The target is a DUF4157 domain-containing protein from Vibrionaceae.

Target sequence: MINEVSQWIEFTVAQYMPHARKCSELASHLKGYYPEEFLENSYFLVTNDIPKPQIISSDPFLNAFIEMDVDGITYKNLYFVKPHVANNLALHVHELVHVAQWSMLGAQGFITRYISEVGSLGYDKAPLELMAYEIDNKFQSGTEVFDILGIVKQRI

Starting minibinder: MKLLKIKLTDKDGEILYLRFYKNGDEDYIRKGSPLALIIVAIILKELGFTAEATEIDEDDDDDDDR

Backbone model:
């Protein structure tokens, strides 16, 4: 299970990485929040066609859920964002929290923990998702710069 | 609050649940970083799980795998 999920993500990242932009393009906006080296090793791709596995289920409700439209998603150190939100700096801050989580936990560690959290607590209550939302909310509402990688390291 | 439970059953009958909560008129997945959607899709496609989706009230959720 975990290896197949990780393998699909790894193949997808490899397929799209040649077309991705470096997050160092955001460095002037994210100074003090994320180290420049971290941004230089993080990537994003603006697209209307965020890659997802294609499946067909016999359950119409499950099919509608799986086909739900999304604005962004993070696979390891590459995240995808829709064009209409690509200028939303807080969304980039949010996705970069997930990049940090992937890096600190490793692919197997992140996927295992994410499944456990969503399974037992639910998606909107999963600590990995809550951490990203809490940090992007603080970014949006605050005027003071803070060390995001330090927070992720402490709470992960 | 409404809860969407996705019950995934493997070939041996082992069960995994994924839980998604809905607050008012919001969708079960907010539009930022829904890796859960990809995990569900990959599990169904690559691992041969069968899947059932059930919408219930949060207070009715008493499954052991929570």
């Amino acid at each position: 299970m975990i290896n197949e999920v990780s393998q699909w993500i790894e193949f997808t990242v490899a397929q799209y990485m040649p077309h991705a932009r470096k997050c160092s393009e955001l460095a002037s906006h994210l100074k003090g929040y994320y180290p420049e080296e971290f941004l230089e090793n993080s990537y994003f791709l603006v697209t209307n066609d965020i890659p997802k596995p294609q499946i067909i289920s016999s359950d119409p409700f499950l099919n509608a859920f799986i086909e739900m439209d999304v604005d962004g998603i993070t696979y390891k150190n590459l995240y995808f964002v829709k064009p209409h939100v690509a200028n939303n700096l807080a969304l980039h801050v949010h996705e970069l929290v997930h990049v940090a989580q992937w890096s600190m936990l490793g692919a197997q560690g992140f996927i295992t923990r994410y499944i456990s959290e969503v399974g037992s607590l639910g998606y909107d209550k999963a600590p990995l998702e809550l951490m990203a939302y809490e940090i992007d909310n603080k970014f949006q509402s605050g005027t003071e710069v803070f060390d995001i990688l330090g927070i992720v390291k402490q709470r992960i | 609050m409404k809860l969407l439970k996705i019950k995934l059953t493997d070939k041996d009958g082992e069960i995994l649940y994924l839980r998604f909560y809905k607050n008012g008129d919001e969708d079960y997945i907010r539009k930022g970083s829904p890796l859960a959607l990809i995990i569900v899709a990959i599990i169904l496609k690559e691992l041969g799980f069968t899947a059932e989706a059930t919408e219930i009230d949060e207070d009715d959720d008493d499954d052991d795998d929570r």

All structures and outcomes described here are computed predictions, and none has been measured in the lab.

What happens when the binder takes L4E and F49W together? L4, on its first strand, rests against target F65, while F49, in a loop, only grazes target M1. The mutant ranks far lower than the start, which remains the working design. It has no reliable placement on the target, so its contacts are unknown. A charged glutamate is probably a poor neighbor for a phenyl ring, though the bulkier tryptophan may share the blame.

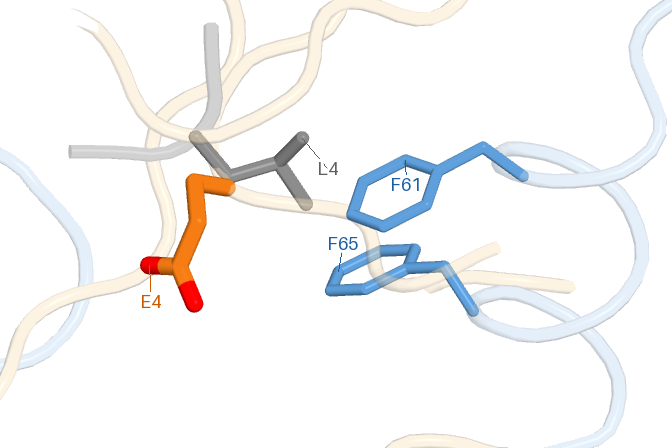
L4E, overlaid on the earlier pose near target F61 and F65, with the old side chain gray, the new one orange and target residues blue. Only one of the repeated predictions is pictured each time, with dashes for its possible hydrogen bonds; the text goes by what most predictions agree on, which may be fewer bonds.

How does the pair L35Y and E46K fare? Both lie in the binder's helix, where L35 nestles among target W102, F110 and Y114 and E46 has no consistent partner. The pair is predicted to be severely damaging, and no dependable complex emerges. Tyrosine may be too large and polar for that aromatic cluster, but its effect cannot be separated from the charge reversal at position 46.

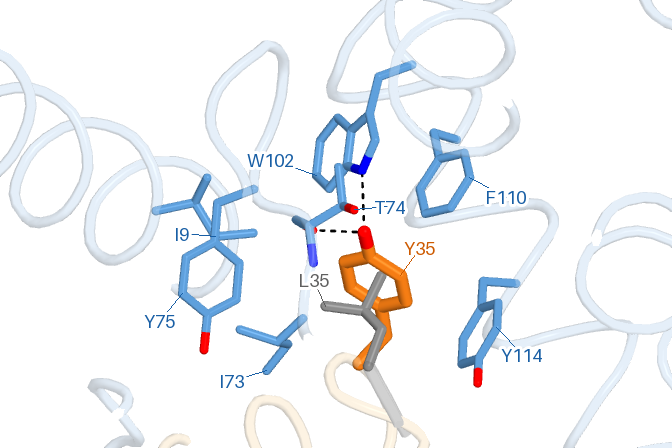
L35Y, with target residues including W102, F110 and Y114.

What does R30L do on its own? R30 sits in the binder loop leading into the helix and leans on target Y133. This mutant ranks far lower, with no trustworthy docking arrangement. Leucine is shorter than arginine and has neither its charge nor its side-chain hydrogen bond donors, so the position likely needs reach, polarity or both.

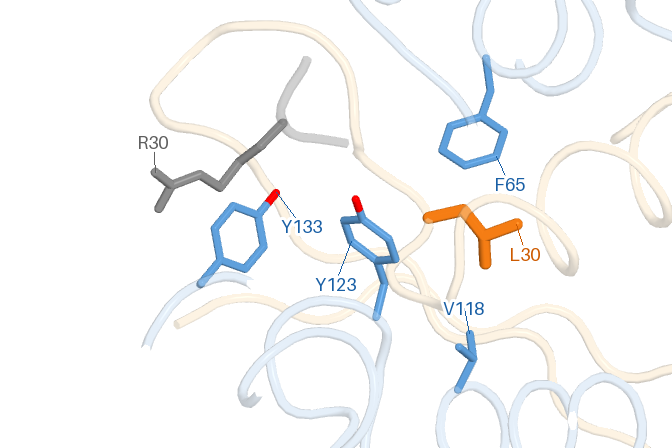
R30L, overlaid on the earlier pose beside target F65, V118, Y123 and Y133.

What about K31R with E52Q? The binder's loop residue K31 lies against target D71, and E52, on the third strand, just brushes target D59. The mutant ranks lower, and its position on the target is uncertain. Arginine keeps lysine's charge and glutamine keeps roughly glutamate's shape, so the old contacts offer no clear explanation.

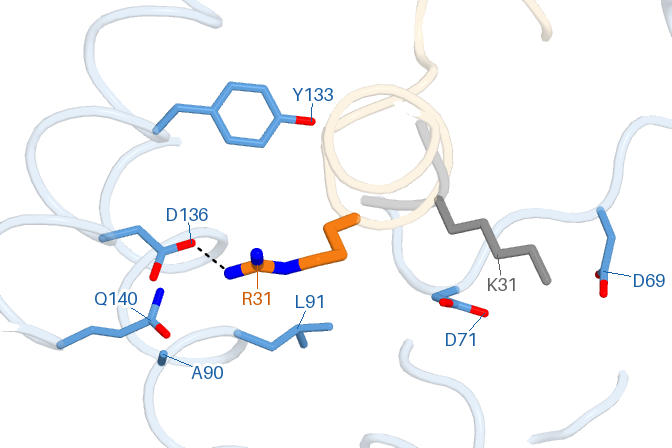
K31R, with target residues including D69, D71 and Y133.

Where do I29M and K45I leave the design? Binder I29 reaches from the loop to target F65, M68 and Y123, while K45, on the helix, lies along target I55. Together the swaps are predicted to be damaging, and the complex cannot be modelled with confidence. Flexible methionine may fill the hydrophobic patch less snugly, or isoleucine may lack the reach of lysine's long carbon chain.

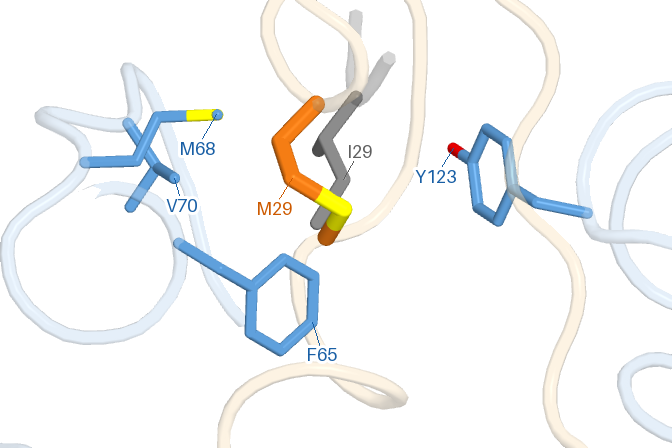
I29M among target F65, M68, V70 and Y123.

And if the only swap is K45T? This again replaces the helix lysine that touches target I55. The mutant ranks far lower and finds no convincing pose. Threonine, like isoleucine, is shorter than lysine and branches close to the backbone. Both results fit the idea that this position prefers a long, unbranched side chain that sits comfortably in a helix.

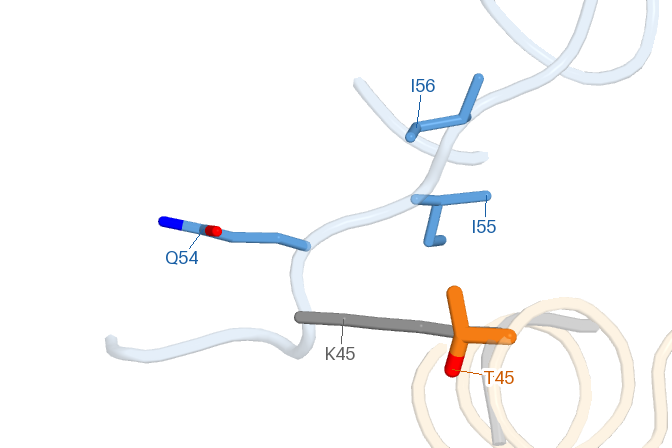
K45T alongside target Q54, I55 and I56.

What comes of changing two loop neighbors, G32H and S33D? Binder G32 only skims target G72, H94, E95, Y123, E129 and Y133, and S33 touches target H98. The pair is predicted to be advantageous, and this mutant becomes the working design.

H32 now meets target L91, and its backbone hydrogen bonds to target Y133. D33 hydrogen bonds to target H98 and to the backbone of G72 and T74, while touching I73 and E95. These links plausibly anchor the loop well enough to offset placing a negative charge near target E95 and E129, although neither swap can be credited alone.

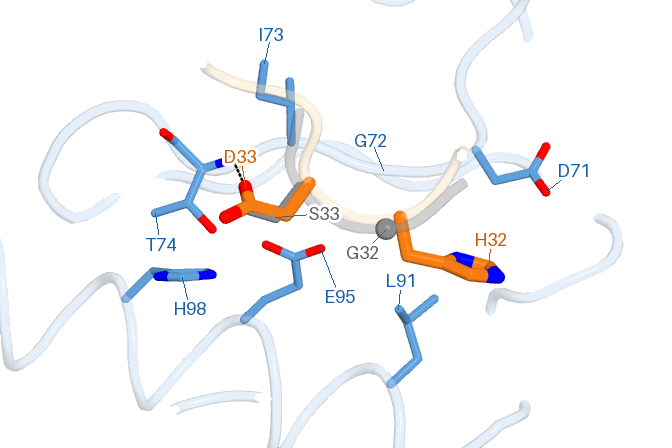
G32H and S33D, with target residues including G72, T74, L91, E95 and H98.

How does the new working design respond to two phenylalanines, L4F and I29F? Both old residues touch target F65, and I29 also contacts target M68 and Y123. The change is predicted to be strongly damaging, leaving no reliable complex to inspect. Two extra rings may crowd the space around target F65. The original aliphatic residues look preferable, though each has only been replaced alongside another swap.

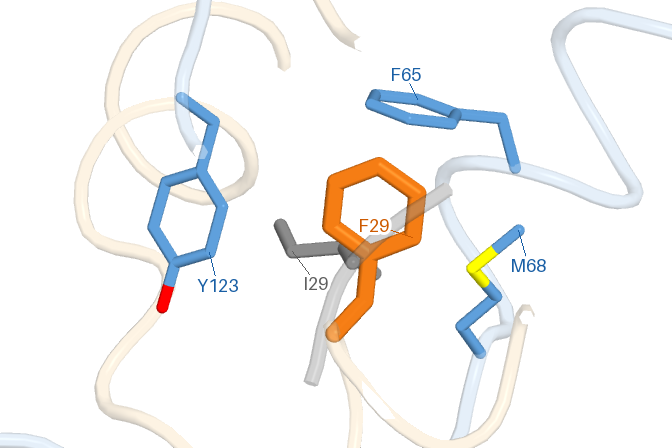
I29F next to target F65, M68 and Y123.

Does moving a side chain's branch point matter, as in I43L? I43 is on the binder's helix, against target M1. The mutant ranks higher, so L43 joins the working design. Leucine still touches target M1, and the differences appear elsewhere. Binder L4 gains target F61 and binder V40 gains target I66, while binder L44 and A53 lose target L62, and A53 also loses its hydrogen bond to target D59. Leucine generally suits helices better and may let this one settle differently, but the contacts give no simple explanation.

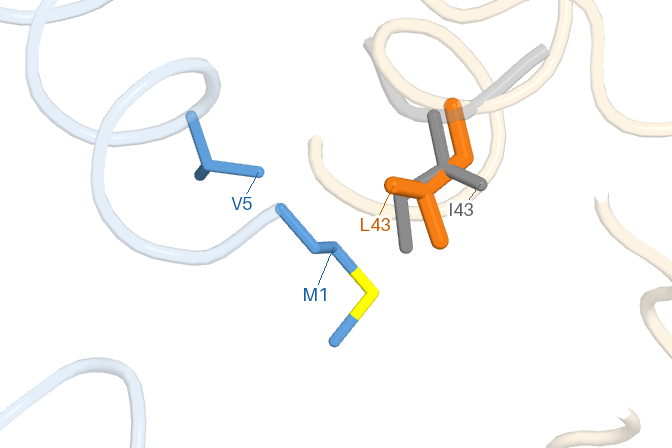
I43L beside target M1 and V5.

What is the effect of I6A? Like L4, I6 projects from the binder's first strand onto target F65. The swap ranks far below the working design, and no well-defined pose remains. Alanine's lone methyl group probably leaves a gap against the ring, and it may also give the strand less support than isoleucine does.

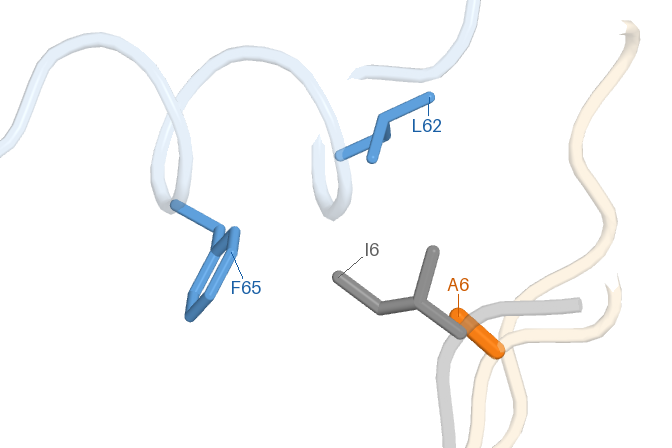
I6A, overlaid on the earlier pose near target L62 and F65.

How does the helix take I42V? Binder I42 fits against target V5, W8 and P53. This swap is predicted to be damaging and is not kept. Valine retains target V5 and W8 and picks up E4, but no longer reaches P53. Among other shifts, binder E46 loses target W8, and the backbone hydrogen bond from binder H32 moves from target Y133 to Y123. Isoleucine's extra carbon seems to help span this hydrophobic site.

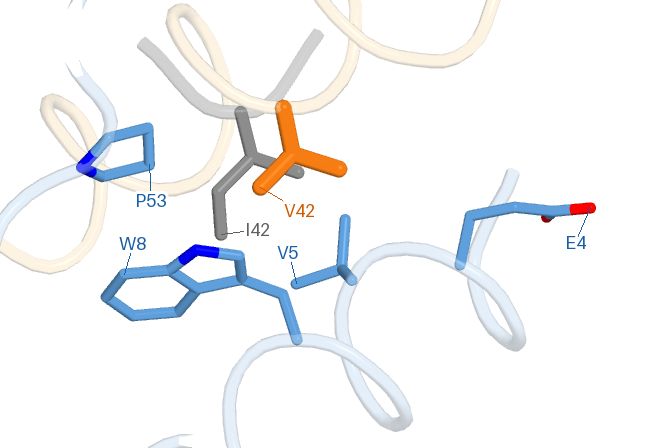
I42V with target E4, V5, W8 and P53.

What follows from H32S combined with L47A? Binder H32 touches target L91 and H94 and makes a backbone hydrogen bond to Y133. L47, just past the helix, contacts target M1 and E4. The mutant ranks higher, and both swaps enter the working design.

S32 hydrogen bonds to target Y133, and A47 keeps only target E4. The loop's other contacts rearrange. Binder R30 gains contact with target Y123 and a hydrogen bond to Y133, while binder D33 gives up target G72, I73 and T74 and gains a hydrogen bond to H94. The smaller serine may make room for this polar network, though A47 could also contribute.

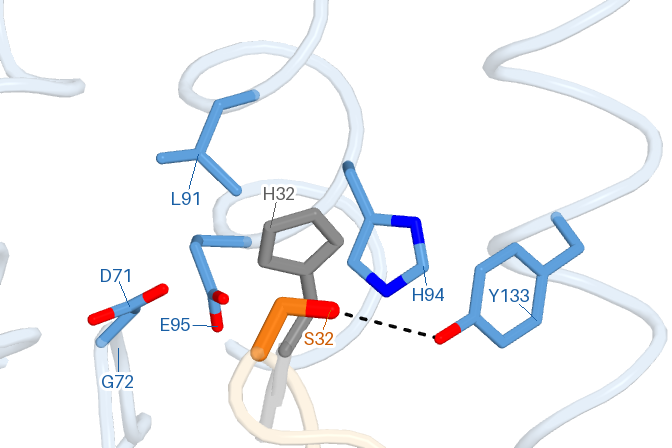
H32S, with target residues including L91, H94 and Y133.

What if the loop carries D27S and K31G? Binder D27 touches target M68, while K31 rests on target D71 and forms backbone-to-backbone hydrogen bonds with D71 and G72. The combination is predicted to be highly damaging, and the binder's placement becomes unclear. Glycine can still make backbone bonds, but it removes the side chain beside the target's aspartate and may loosen the loop. Losing D27 could matter too.

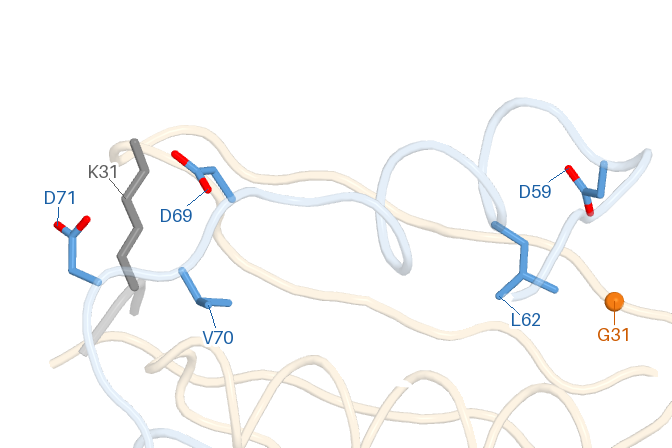
K31G, overlaid on the earlier pose, with target residues including D69, V70 and D71.

How does D33Y compare? Binder D33 hydrogen bonds to target H94, H98 and Y133, and through its backbone to Y123, while sitting near the target's acidic E95 and E129. The mutant ranks lower, so aspartate stays. Tyrosine lies against target V70 and I73 instead, with a backbone hydrogen bond to G72, and binder K31 loses its own bond to G72. Giving up the aspartate's hydrogen bonds apparently costs more than any relief from charge repulsion returns.

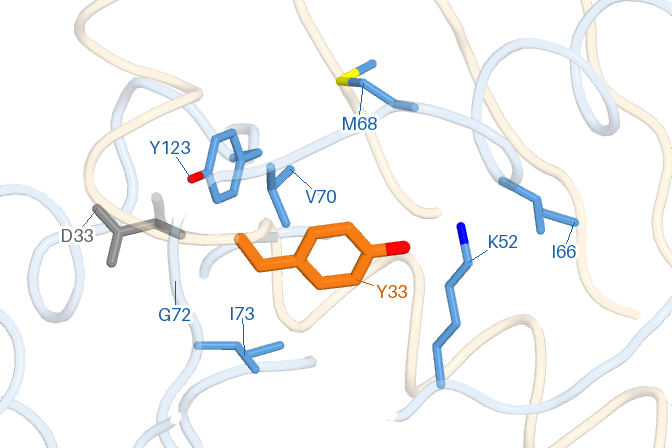
D33Y, with target residues including V70, G72 and I73.

Where does a mutant with S32P and I38V land? Binder S32 hydrogen bonds to target Y133, and I38, in the helix, sits among target K52, P53, I73 and Y75. It ranks far below the working design. Proline touches target Y123 and lacks the bond to Y133, while valine keeps target I73 and Y75 but trades K52 and P53 for W8. Binder D27 and I29 also lose target M68, and binder L16 loses target M1. A stiffened loop, an underfilled pocket or both could be responsible.

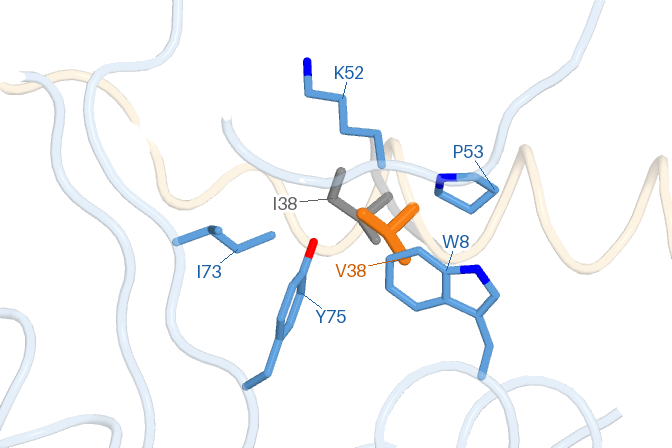
I38V amid target W8, K52, P53, I73 and Y75.

What do D33F and D63E do together? Binder D33 holds the polar links to target H94, H98 and Y133, whereas D63, in the binder's acidic tail, has no lasting target contact. The pair is predicted to be very damaging. F33 retains only the backbone hydrogen bond to target Y123, and E63 still has no partner. Contacts with target M1 and M68 are lost, although binder A41 gains target I55 and binder E58 forms a salt bridge with target K125. Given the result for D33Y alone, losing the aspartate is a likely contributor.

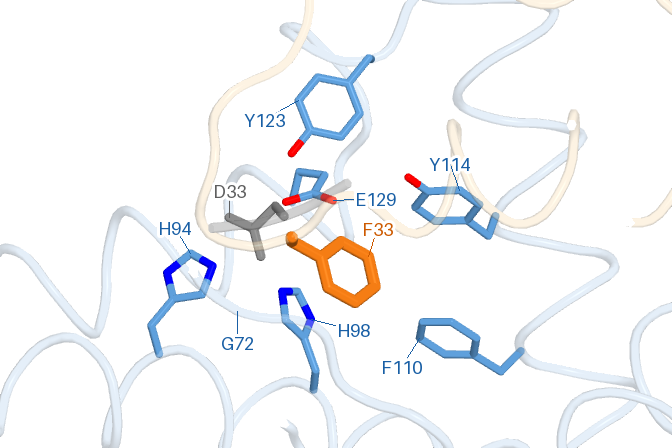
D33F, with target residues including H94, H98, Y123 and E129.

The best design overall carries G32S, S33D, I43L and L47A relative to the start. It ranks far higher than the start, and its interface is predicted with confidence.

Its sequence is: MKLLKIKLTDKDGEILYLRFYKNGDEDYIRKSDPLALIIVAILLKEAGFTAEATEIDEDDDDDDDR

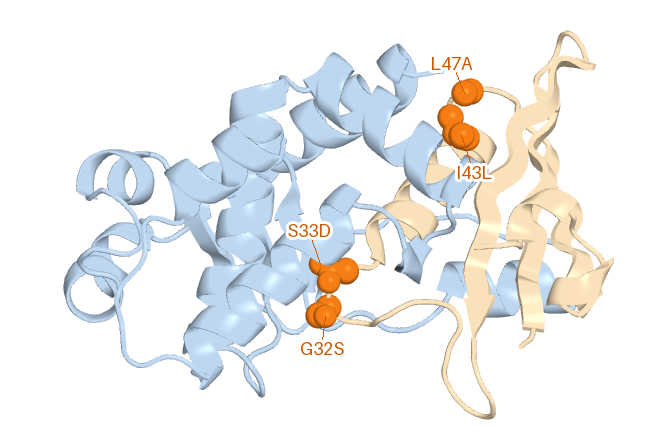
The whole final complex, with the target pale blue, the binder pale orange and side chains that differ from the start as orange spheres.

Against this target, the predictions favor closely fitted hydrophobic side chains on either side of a polar loop. Binder L4, I6 and I29 gather around target F65. Along the binder's helix, L35 meets target F110 and Y114, I38 meets target I73 and Y75, and I42 spans target V5, W8 and P53. Leucine is preferred to isoleucine at binder position 43, and the long lysine is preferred at 45. The second strand, which no swap tests, adds backbone hydrogen bonds from binder R19 to target V118 and Y123, with binder F20 resting on both.

In the binder's loop, the predictions favor keeping R30 and K31, with a small hydrogen-bonding serine at 32 (seen only together with A47) and an aspartate at 33 facing target H94, H98 and Y133. They disfavor shrinking binder I6 or I42, putting leucine at 30 or an aromatic ring at 33, and using short, branched residues at 45. Paired swaps also caution, less directly, against added bulk at 4, 29 or 35, a charge at 4, glycine at 31, proline at 32 and a smaller side chain at 38.